# A nanobody against a SnoaL-like protein

The target is a SnoaL-like domain-containing protein from Actinomycetes, possibly one domain of a longer chain. Its site spans strands, loops and part of a helix.

Target sequence: MVLREYMARMDGQDPDKALELLEPDFGFLIALPSGQRSGASRADFADYIAGRAAVDRTHEITRYAVDGDVETAYGFVVEKGAAVGAFLSAVRVSPAGLMARYQSFFTTDFDLVDRP

Starting nanobody: QVQLVESGGGSVQAGGSLRLSCAASGNTSSILALGWFRQAPGKEREGVAALIAFDGFIYYADSVKGRFTVSLDNAKNTVYLQMNSLKPEDTALYYCAARTAKGGFDPLDPSEYNYWGQGTQVTVSA

Folding the sequences together gives this model.
């Protein structure tokens, strides 16, 4: 399940390892309360990673579904055991098993489900 | 409650460098964004740079992009602003600010931030 591996790498000490999961023409949209970030290539996503400081927050997945070549995840971003917001993410997986298109939304003021 | 203390201000000549520090204390896990703002005499407070706590992404004002760099020391709850290639136009009182309010926001808009430091003066002479 590539979306789970992607989140684990992005939460890790070297987020650049997530680039290994992406197609060269990887397209993405990341919508946050602070604004949207998007791109049309793995190189654009590398620029996104380079624009980040390391933060002490991780993804806690509570719902995961796979339907054909699409994987979806819902969960919480957690700092020191407390949820700071909720994410809803989806990926289209290529025939090579790589991430081809990615869409993610994060909110701080709405939960779809309760945190377990 | 969040407390913010800036330090590192001073006087330099054009082309020089300074590093500002913002030490955060109190309920720091409630911080959703940490921003640097500045106010020159007779002007409104404006956004300089902001760190988004969710993913660590950093926004920069166009006027400082490529010259200023934000970094974070998680262990010390301290955010730094490295200011290089300083110009007289960068002369201002520099503030650190934190947003703990939920919902959508413009990271560089000072009205979005609800905790403020006292400010540290940066003076760049020609």
């Amino acid at each position: 399940m590539v979306l789970r591996e992607y989140m684990a790498r992005m939460d890790g000490q070297d987020p650049d390892k997530a680039l290994e999961l992406l197609e060269p023409d990887f397209g993405f949209l990341i919508a946050l309360p602070s604004g949207q970030r998007s791109g049309a290539s793995r190189a654009d996503f590398a620029d996104y990673i380079a624009g980040r400081a390391a933060v002490d927050r991780t993804h806690e997945i509570t719902r995961y579904a796979v339907d054909g070549d699409v994987e979806t995840a819902y969960g919480f971003v957690v700092e020191k055991g407390a949820a700071v917001g909720a994410f809803l993410s989806a990926v289209r997986v290529s025939p090579a098993g790589l991430m081809a298109r990615y869409q993610s939304f994060f909110t701080t003021d709405f939960d779809l489900v309760d945190r377990p | 409650q969040v407390q913010l203390v800036e330090s590192g201000g001073g006087s330099v000549q054009a082309g020089g460098s300074l590093r500002l520090s913002c030490a955060a204390s109190g309920n720091t896990s409630s911080i959703l964004a940490l921003g640097w703002f500045r106010q020159a005499p007779g002007k409104e407070r404006e956004g300089v740079a902001a760190l988004i706590a969710f993913d660590g992404f950093i926004y920069y004002a166009d006027s400082v992009k490529g010259r200023f760099t934000v970094s974070l020391d998680n262990a010390k709850n301290t955010v730094y602003l490295q200011m290089n290639s300083l110009k007289p136009e960068d002369t201002a009182l520099y503030y650190c600010a934190a947003r703990t309010a939920k919902g959508g926001f413009d990271p560089l808009d000072p009205s979005e931030y609800n905790y403020w430091g006292q400010g540290t003066q940066v003076t760049v002479s020609a």

All structures and binding effects here are computed estimates, untested by experiment. Numbering is sequential along each chain, not an antibody scheme. Each round mutates the current lead, initially the starting nanobody, and only predicted improvements carry forward.

## The binding loops

What happens to binding when the binder's glycine 103 is mutated to lysine? It is predicted to deteriorate sharply. In CDR3, Gly103 hydrogen-bonds through its backbone to target Thr108, whereas the lysine variant cannot be placed reliably, leaving the cause unclear.

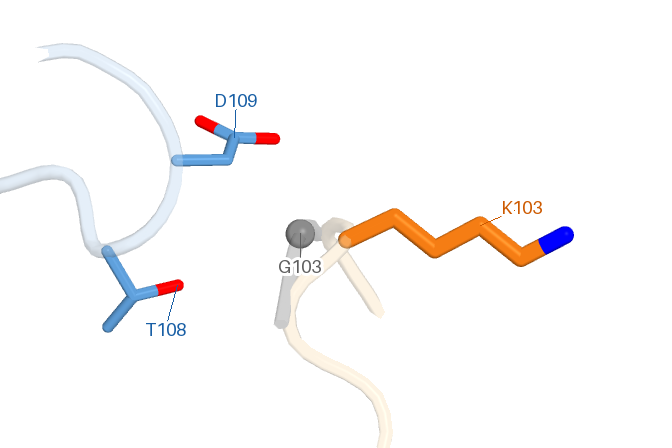
Glycine 103 to lysine near target Thr108 and Asp109, with the old side chain gray, the new orange and target residues blue. These views use one predicted model apiece and draw its polar contacts as dashes; the text counts only contacts that most of the models share.

Is phenylalanine 57 to tyrosine worth synthesizing for tighter binding? Yes, a gain is predicted, and it becomes the current lead. Either ring at this CDR2 position rests against target Arg37, Tyr48, Gly51 and Arg52. Binder Asp55 gains contact with target Leu32, while binder Ile31 loses its hydrogen bond to target Arg57. The hydroxyl has no evident partner, so the gain is hard to explain.

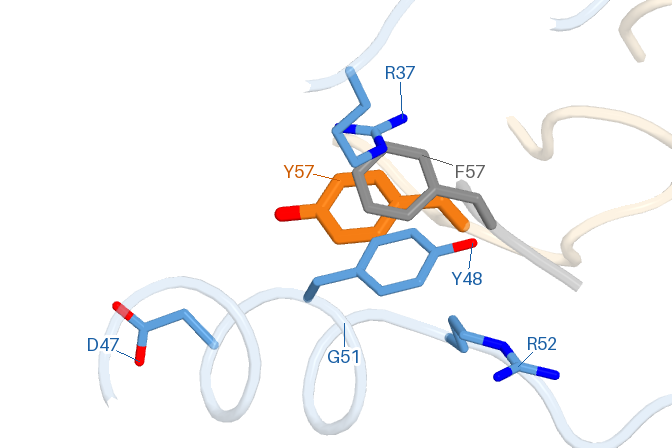
Phenylalanine 57 to tyrosine among target Arg37, Tyr48, Gly51 and Arg52.

Is leucine 51 to phenylalanine likely to hurt the interaction? No, it is expected to stay about the same. The CDR2 leucine only grazes target Ala53, while the ring presses against Ala53 and Val55. Losses elsewhere, including binder Asp55's salt bridge to target Arg37, may offset that.

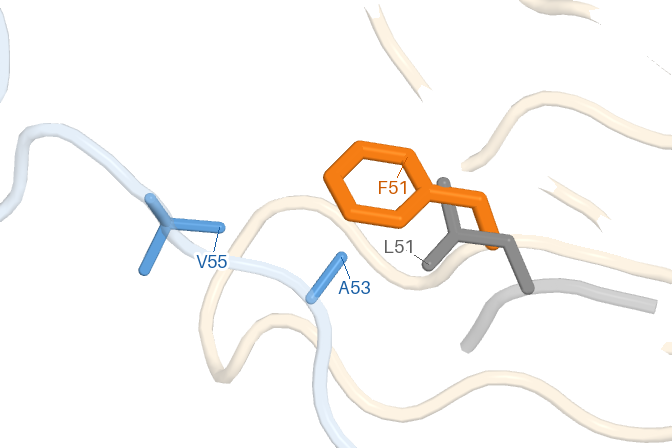
Leucine 51 to phenylalanine beside target Ala53 and Val55.

Is leucine 32 to tyrosine a gain or a loss? The prediction is a large loss. This CDR1 side chain trades target Pro33 for Thr108, and binder Asp55 loses its contacts with target Leu32 and Arg37. The bulkier ring may push the binder out of register.

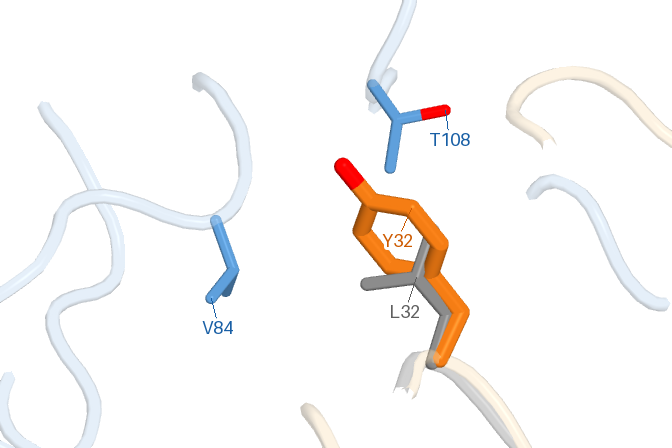
Leucine 32 to tyrosine near target Val84 and Thr108, with the old binder laid onto the new pose.

## CDR2 and CDR3 along the site

True or false: isoleucine 52 to glutamate, glycine 56 to tyrosine and glycine 104 to asparagine together favor binding. True, as modelled, and all join the current lead.

Where Ile52 only brushed the target, Glu52 hydrogen-bonds to its Ser34 and forms a salt bridge with its Arg37. Binder Tyr56 keeps glycine's backbone bond to target Ala53, covers Ala53, Val55 and Glu79, and hydrogen-bonds to Glu79. Binder Asn104, replacing a glycine that made little contact, bonds to the backbone of target Gln36. This round cannot divide the credit.

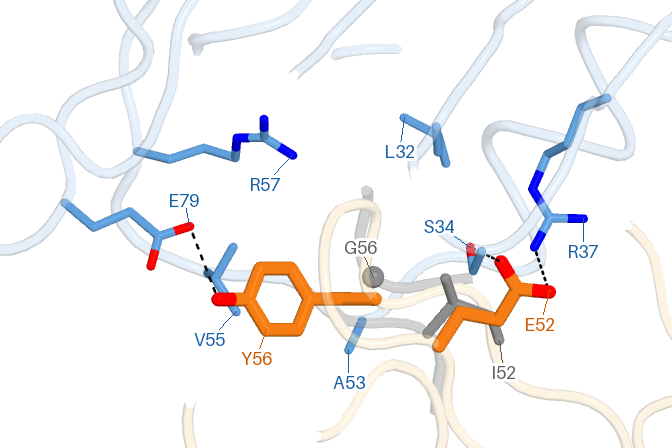
Glycine 56 to tyrosine and isoleucine 52 to glutamate, with target Ser34, Arg37, Ala53, Val55 and Glu79.

Does the isoleucine 58 to glycine variant lose affinity? Yes, it is predicted to. The backbone hydrogen bond to target Gly51 survives, but the nonpolar contact with target Ala53 disappears. Glycine may also loosen this stretch of CDR2.

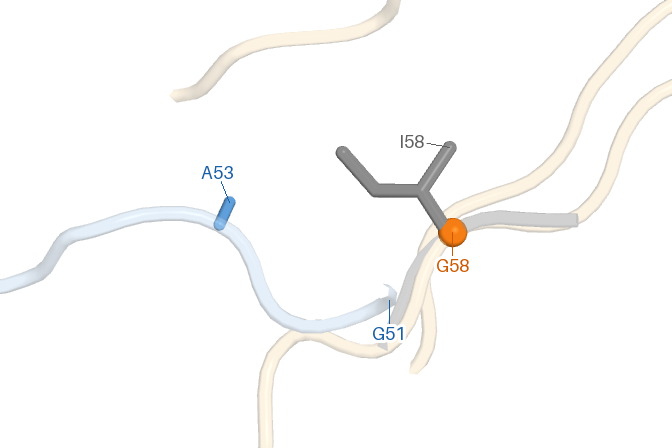
Isoleucine 58 to glycine beside target Gly51 and Ala53.

What happens to binding with tyrosine 56 to glycine, tyrosine 57 to phenylalanine and isoleucine 58 to lysine combined? It is expected to deteriorate greatly. The original residues line the target from Tyr48 to Val55, and the variant finds no dependable placement. Undoing earlier mutations and adding a charge beside target Ala53 could each contribute.

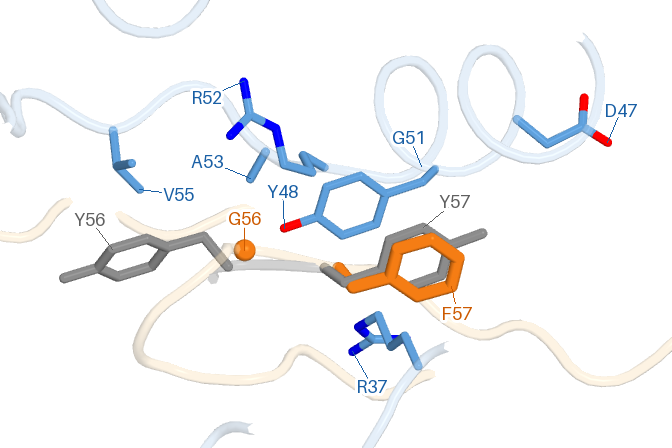
Tyrosine 57 to phenylalanine and tyrosine 56 to glycine near target Arg37, Tyr48, Gly51, Ala53 and Val55.

Is phenylalanine 105 to tyrosine worth making? Probably not, as predicted binding looks unchanged. Either CDR3 ring leans on target Ser34, and the hydroxyl adds no evident bond.

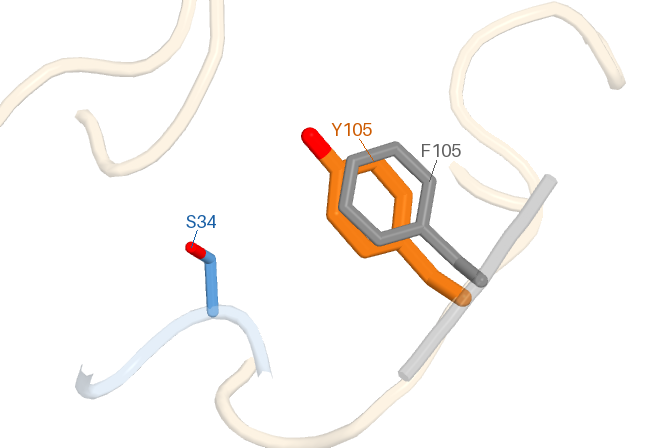
Phenylalanine 105 to tyrosine beside target Ser34.

Is tyrosine 57 to leucine likely to hurt? No, modelled binding stays about level. Leucine keeps the contacts with target Arg37, Tyr48 and Gly51 and also reaches Arg52, although binder Tyr59 loses its hydrogen bond to Arg37. An aromatic ring appears optional here.

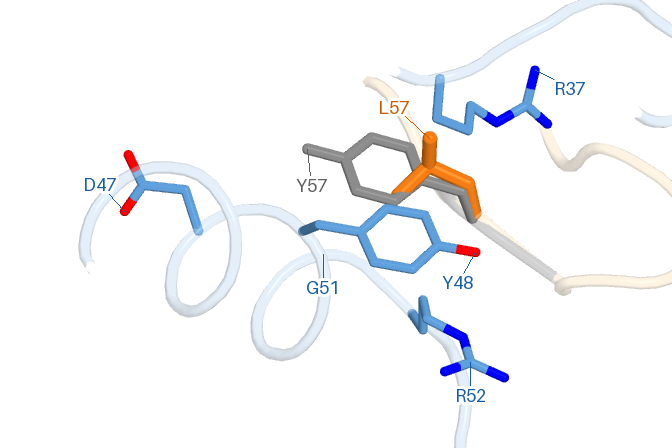
Tyrosine 57 to leucine among target Arg37, Tyr48, Gly51 and Arg52.

Is glycine 103 to tyrosine a gain or a loss? Seemingly neither, in the prediction. Glycine's backbone bond, by now to target Pro33, disappears, and tyrosine finds no lasting partner. Binder Glu52 and Lys102 also lose salt bridges, while binder Phe54 gains target Ser34. The contacts do not explain this tolerance, but the earlier lysine result cannot mean that only glycine fits.

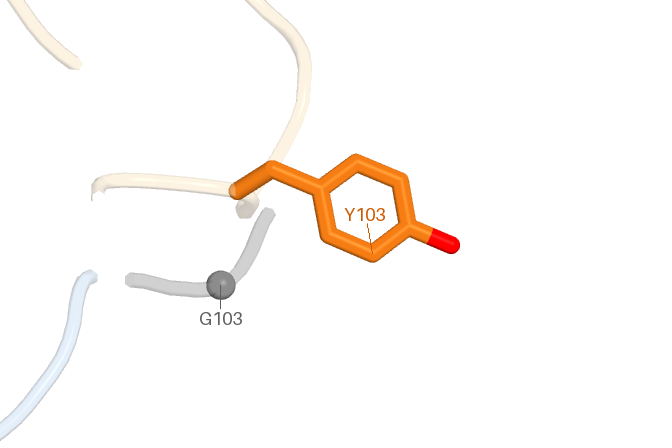
Glycine 103 to tyrosine, with the old binder laid onto the new pose and no target residue close enough to draw.

## Around target Pro33, Ser34 and Arg37

True or false: phenylalanine 54 to tryptophan, tyrosine 57 to histidine and asparagine 104 to tyrosine together favor binding. False, a steep decline is predicted. Binder Phe54 nestles against target Pro33, Phe106 and Thr108, Tyr57 against the helix, and Asn104 bonds to target Gln36. The variant has no convincing bound arrangement. Tryptophan might crowd its niche, but no mutation can be singled out.

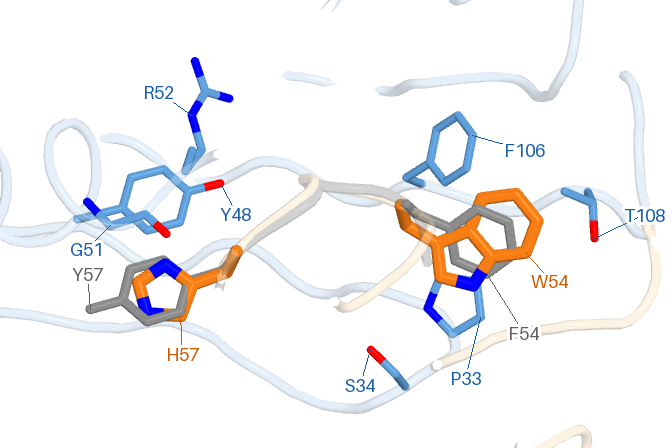
Phenylalanine 54 to tryptophan and tyrosine 57 to histidine near target Pro33, Tyr48, Gly51, Phe106 and Thr108.

Does the leucine 32 to glycine variant lose affinity? No, it is predicted to gain, and becomes the current lead. The position gives up its contacts with target Pro33 and Ser34, and binder Asn104 loses its bond to Gln36. However, binder Phe54 now reaches target Leu32 and Ser34, and binder Tyr56 reaches target Arg57. Less bulk may let CDR2 settle closer, consistent with tyrosine's poor showing here.

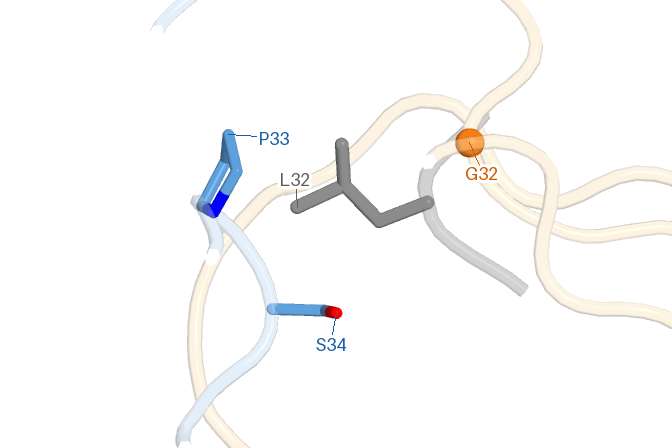
Leucine 32 to glycine beside target Pro33 and Ser34.

What happens to binding with glutamate 52 to tryptophan, phenylalanine 54 to leucine and tyrosine 59 to aspartate? It is predicted to deteriorate severely. The binder docks differently. Its Trp52 leaves target Ser34 and Arg37 for Gly51 through Ala53, Leu54 leaves the Phe106 niche for Arg37 and the helix, and Asp59 pairs with target Lys80, replacing tyrosine's bond to Arg37. These new contacts apparently cannot replace the old arrangement.

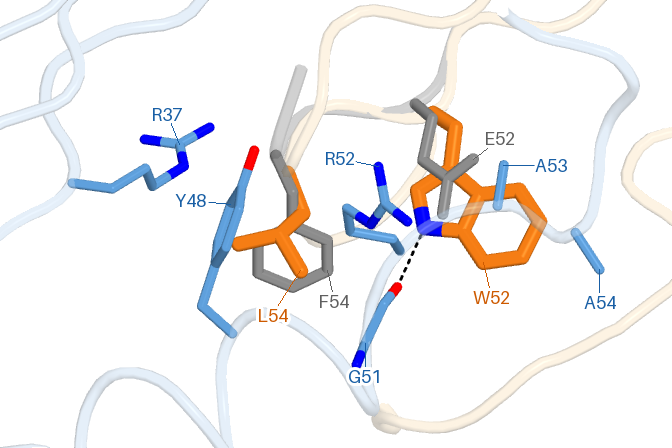
Phenylalanine 54 to leucine and glutamate 52 to tryptophan near target Arg37, Tyr48, Gly51 and Ala53, with the old binder laid onto the new pose.

Is glutamate 52 to arginine worth synthesizing? No, it is predicted to bind more weakly. Arginine lies against target Leu32, Ser34 and Arg37 without glutamate's hydrogen bond or salt bridge, and binder Asp55 also loses its bridge to Arg37. A positive charge likely suits that arginine's neighborhood poorly.

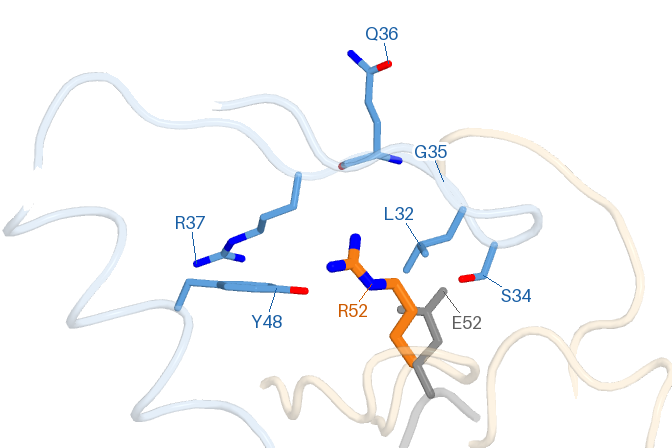
Glutamate 52 to arginine among target Leu32, Ser34 and Arg37.

## Around target Ala53

Is tyrosine 56 to phenylalanine likely to hurt? Yes, weaker binding is expected. The ring still touches target Val55 and Arg57, and the backbone bond to Ala53 holds, but all contact with Glu79 goes. This suggests the hydroxyl's bond to that carboxylate matters.

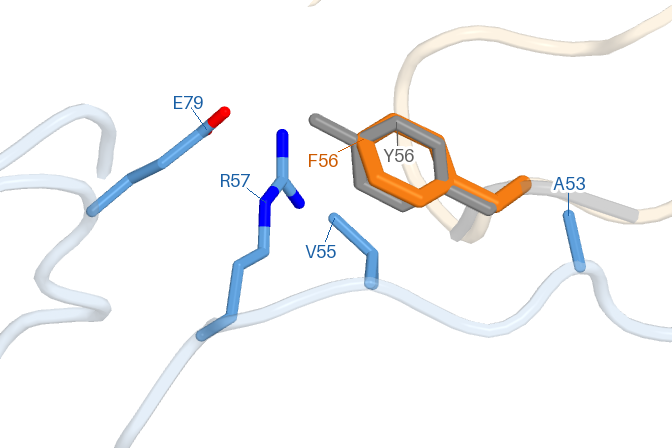
Tyrosine 56 to phenylalanine among target Ala53, Val55, Arg57 and Glu79.

Is isoleucine 58 to tyrosine a gain or a loss? Seemingly a large loss in predicted binding. Tyrosine keeps isoleucine's contacts with target Gly51 and Ala53 and adds Arg52, yet binder Gly103 loses its backbone bond to target Pro33. The ring may tilt the binder. Given the glycine result, medium size appears preferable.

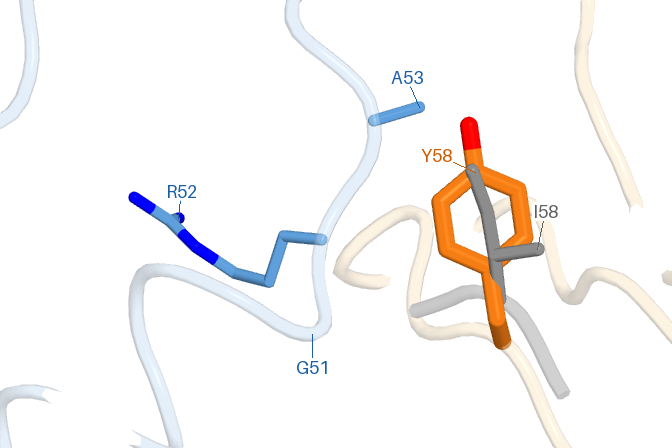
Isoleucine 58 to tyrosine beside target Gly51, Arg52 and Ala53.

## What the target wants

The best design carries Gly32, Glu52, Tyr56, Tyr57 and Asn104. It is predicted to bind far better than the start, with a confidently modelled interface.

Final nanobody: QVQLVESGGGSVQAGGSLRLSCAASGNTSSIGALGWFRQAPGKEREGVAALEAFDYYIYYADSVKGRFTVSLDNAKNTVYLQMNSLKPEDTALYYCAARTAKGNFDPLDPSEYNYWGQGTQVTVSA

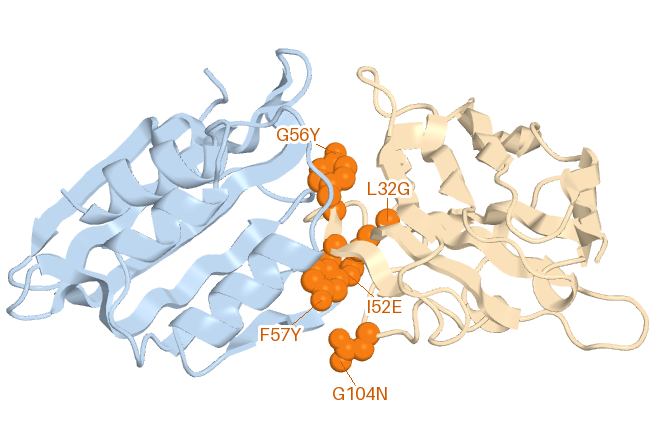
The final complex, with the target pale blue, the binder pale orange and side chains differing from the start as orange spheres.

The predictions favor an interface carried by the binder's CDR2. Acidic Glu52 and Asp55, with Tyr59, engage target Arg37. Phe54 fills the niche by target Pro33 and Phe106, though it is never mutated alone. Position 56 favors a ring with a hydroxyl for target Glu79, position 57 takes tyrosine or leucine against the helix, and position 58 favors a medium nonpolar side chain over target Ala53. Backbone bonds to target Gly51 and Ala53 hold this loop, while binder Lys76 and Lys102 pair with target Glu79 and Asp109.

The models favor minimal bulk at binder position 32. They argue against tyrosine there, arginine at 52, losing the hydroxyl at 56, glycine or tyrosine at 58, and lysine at 103.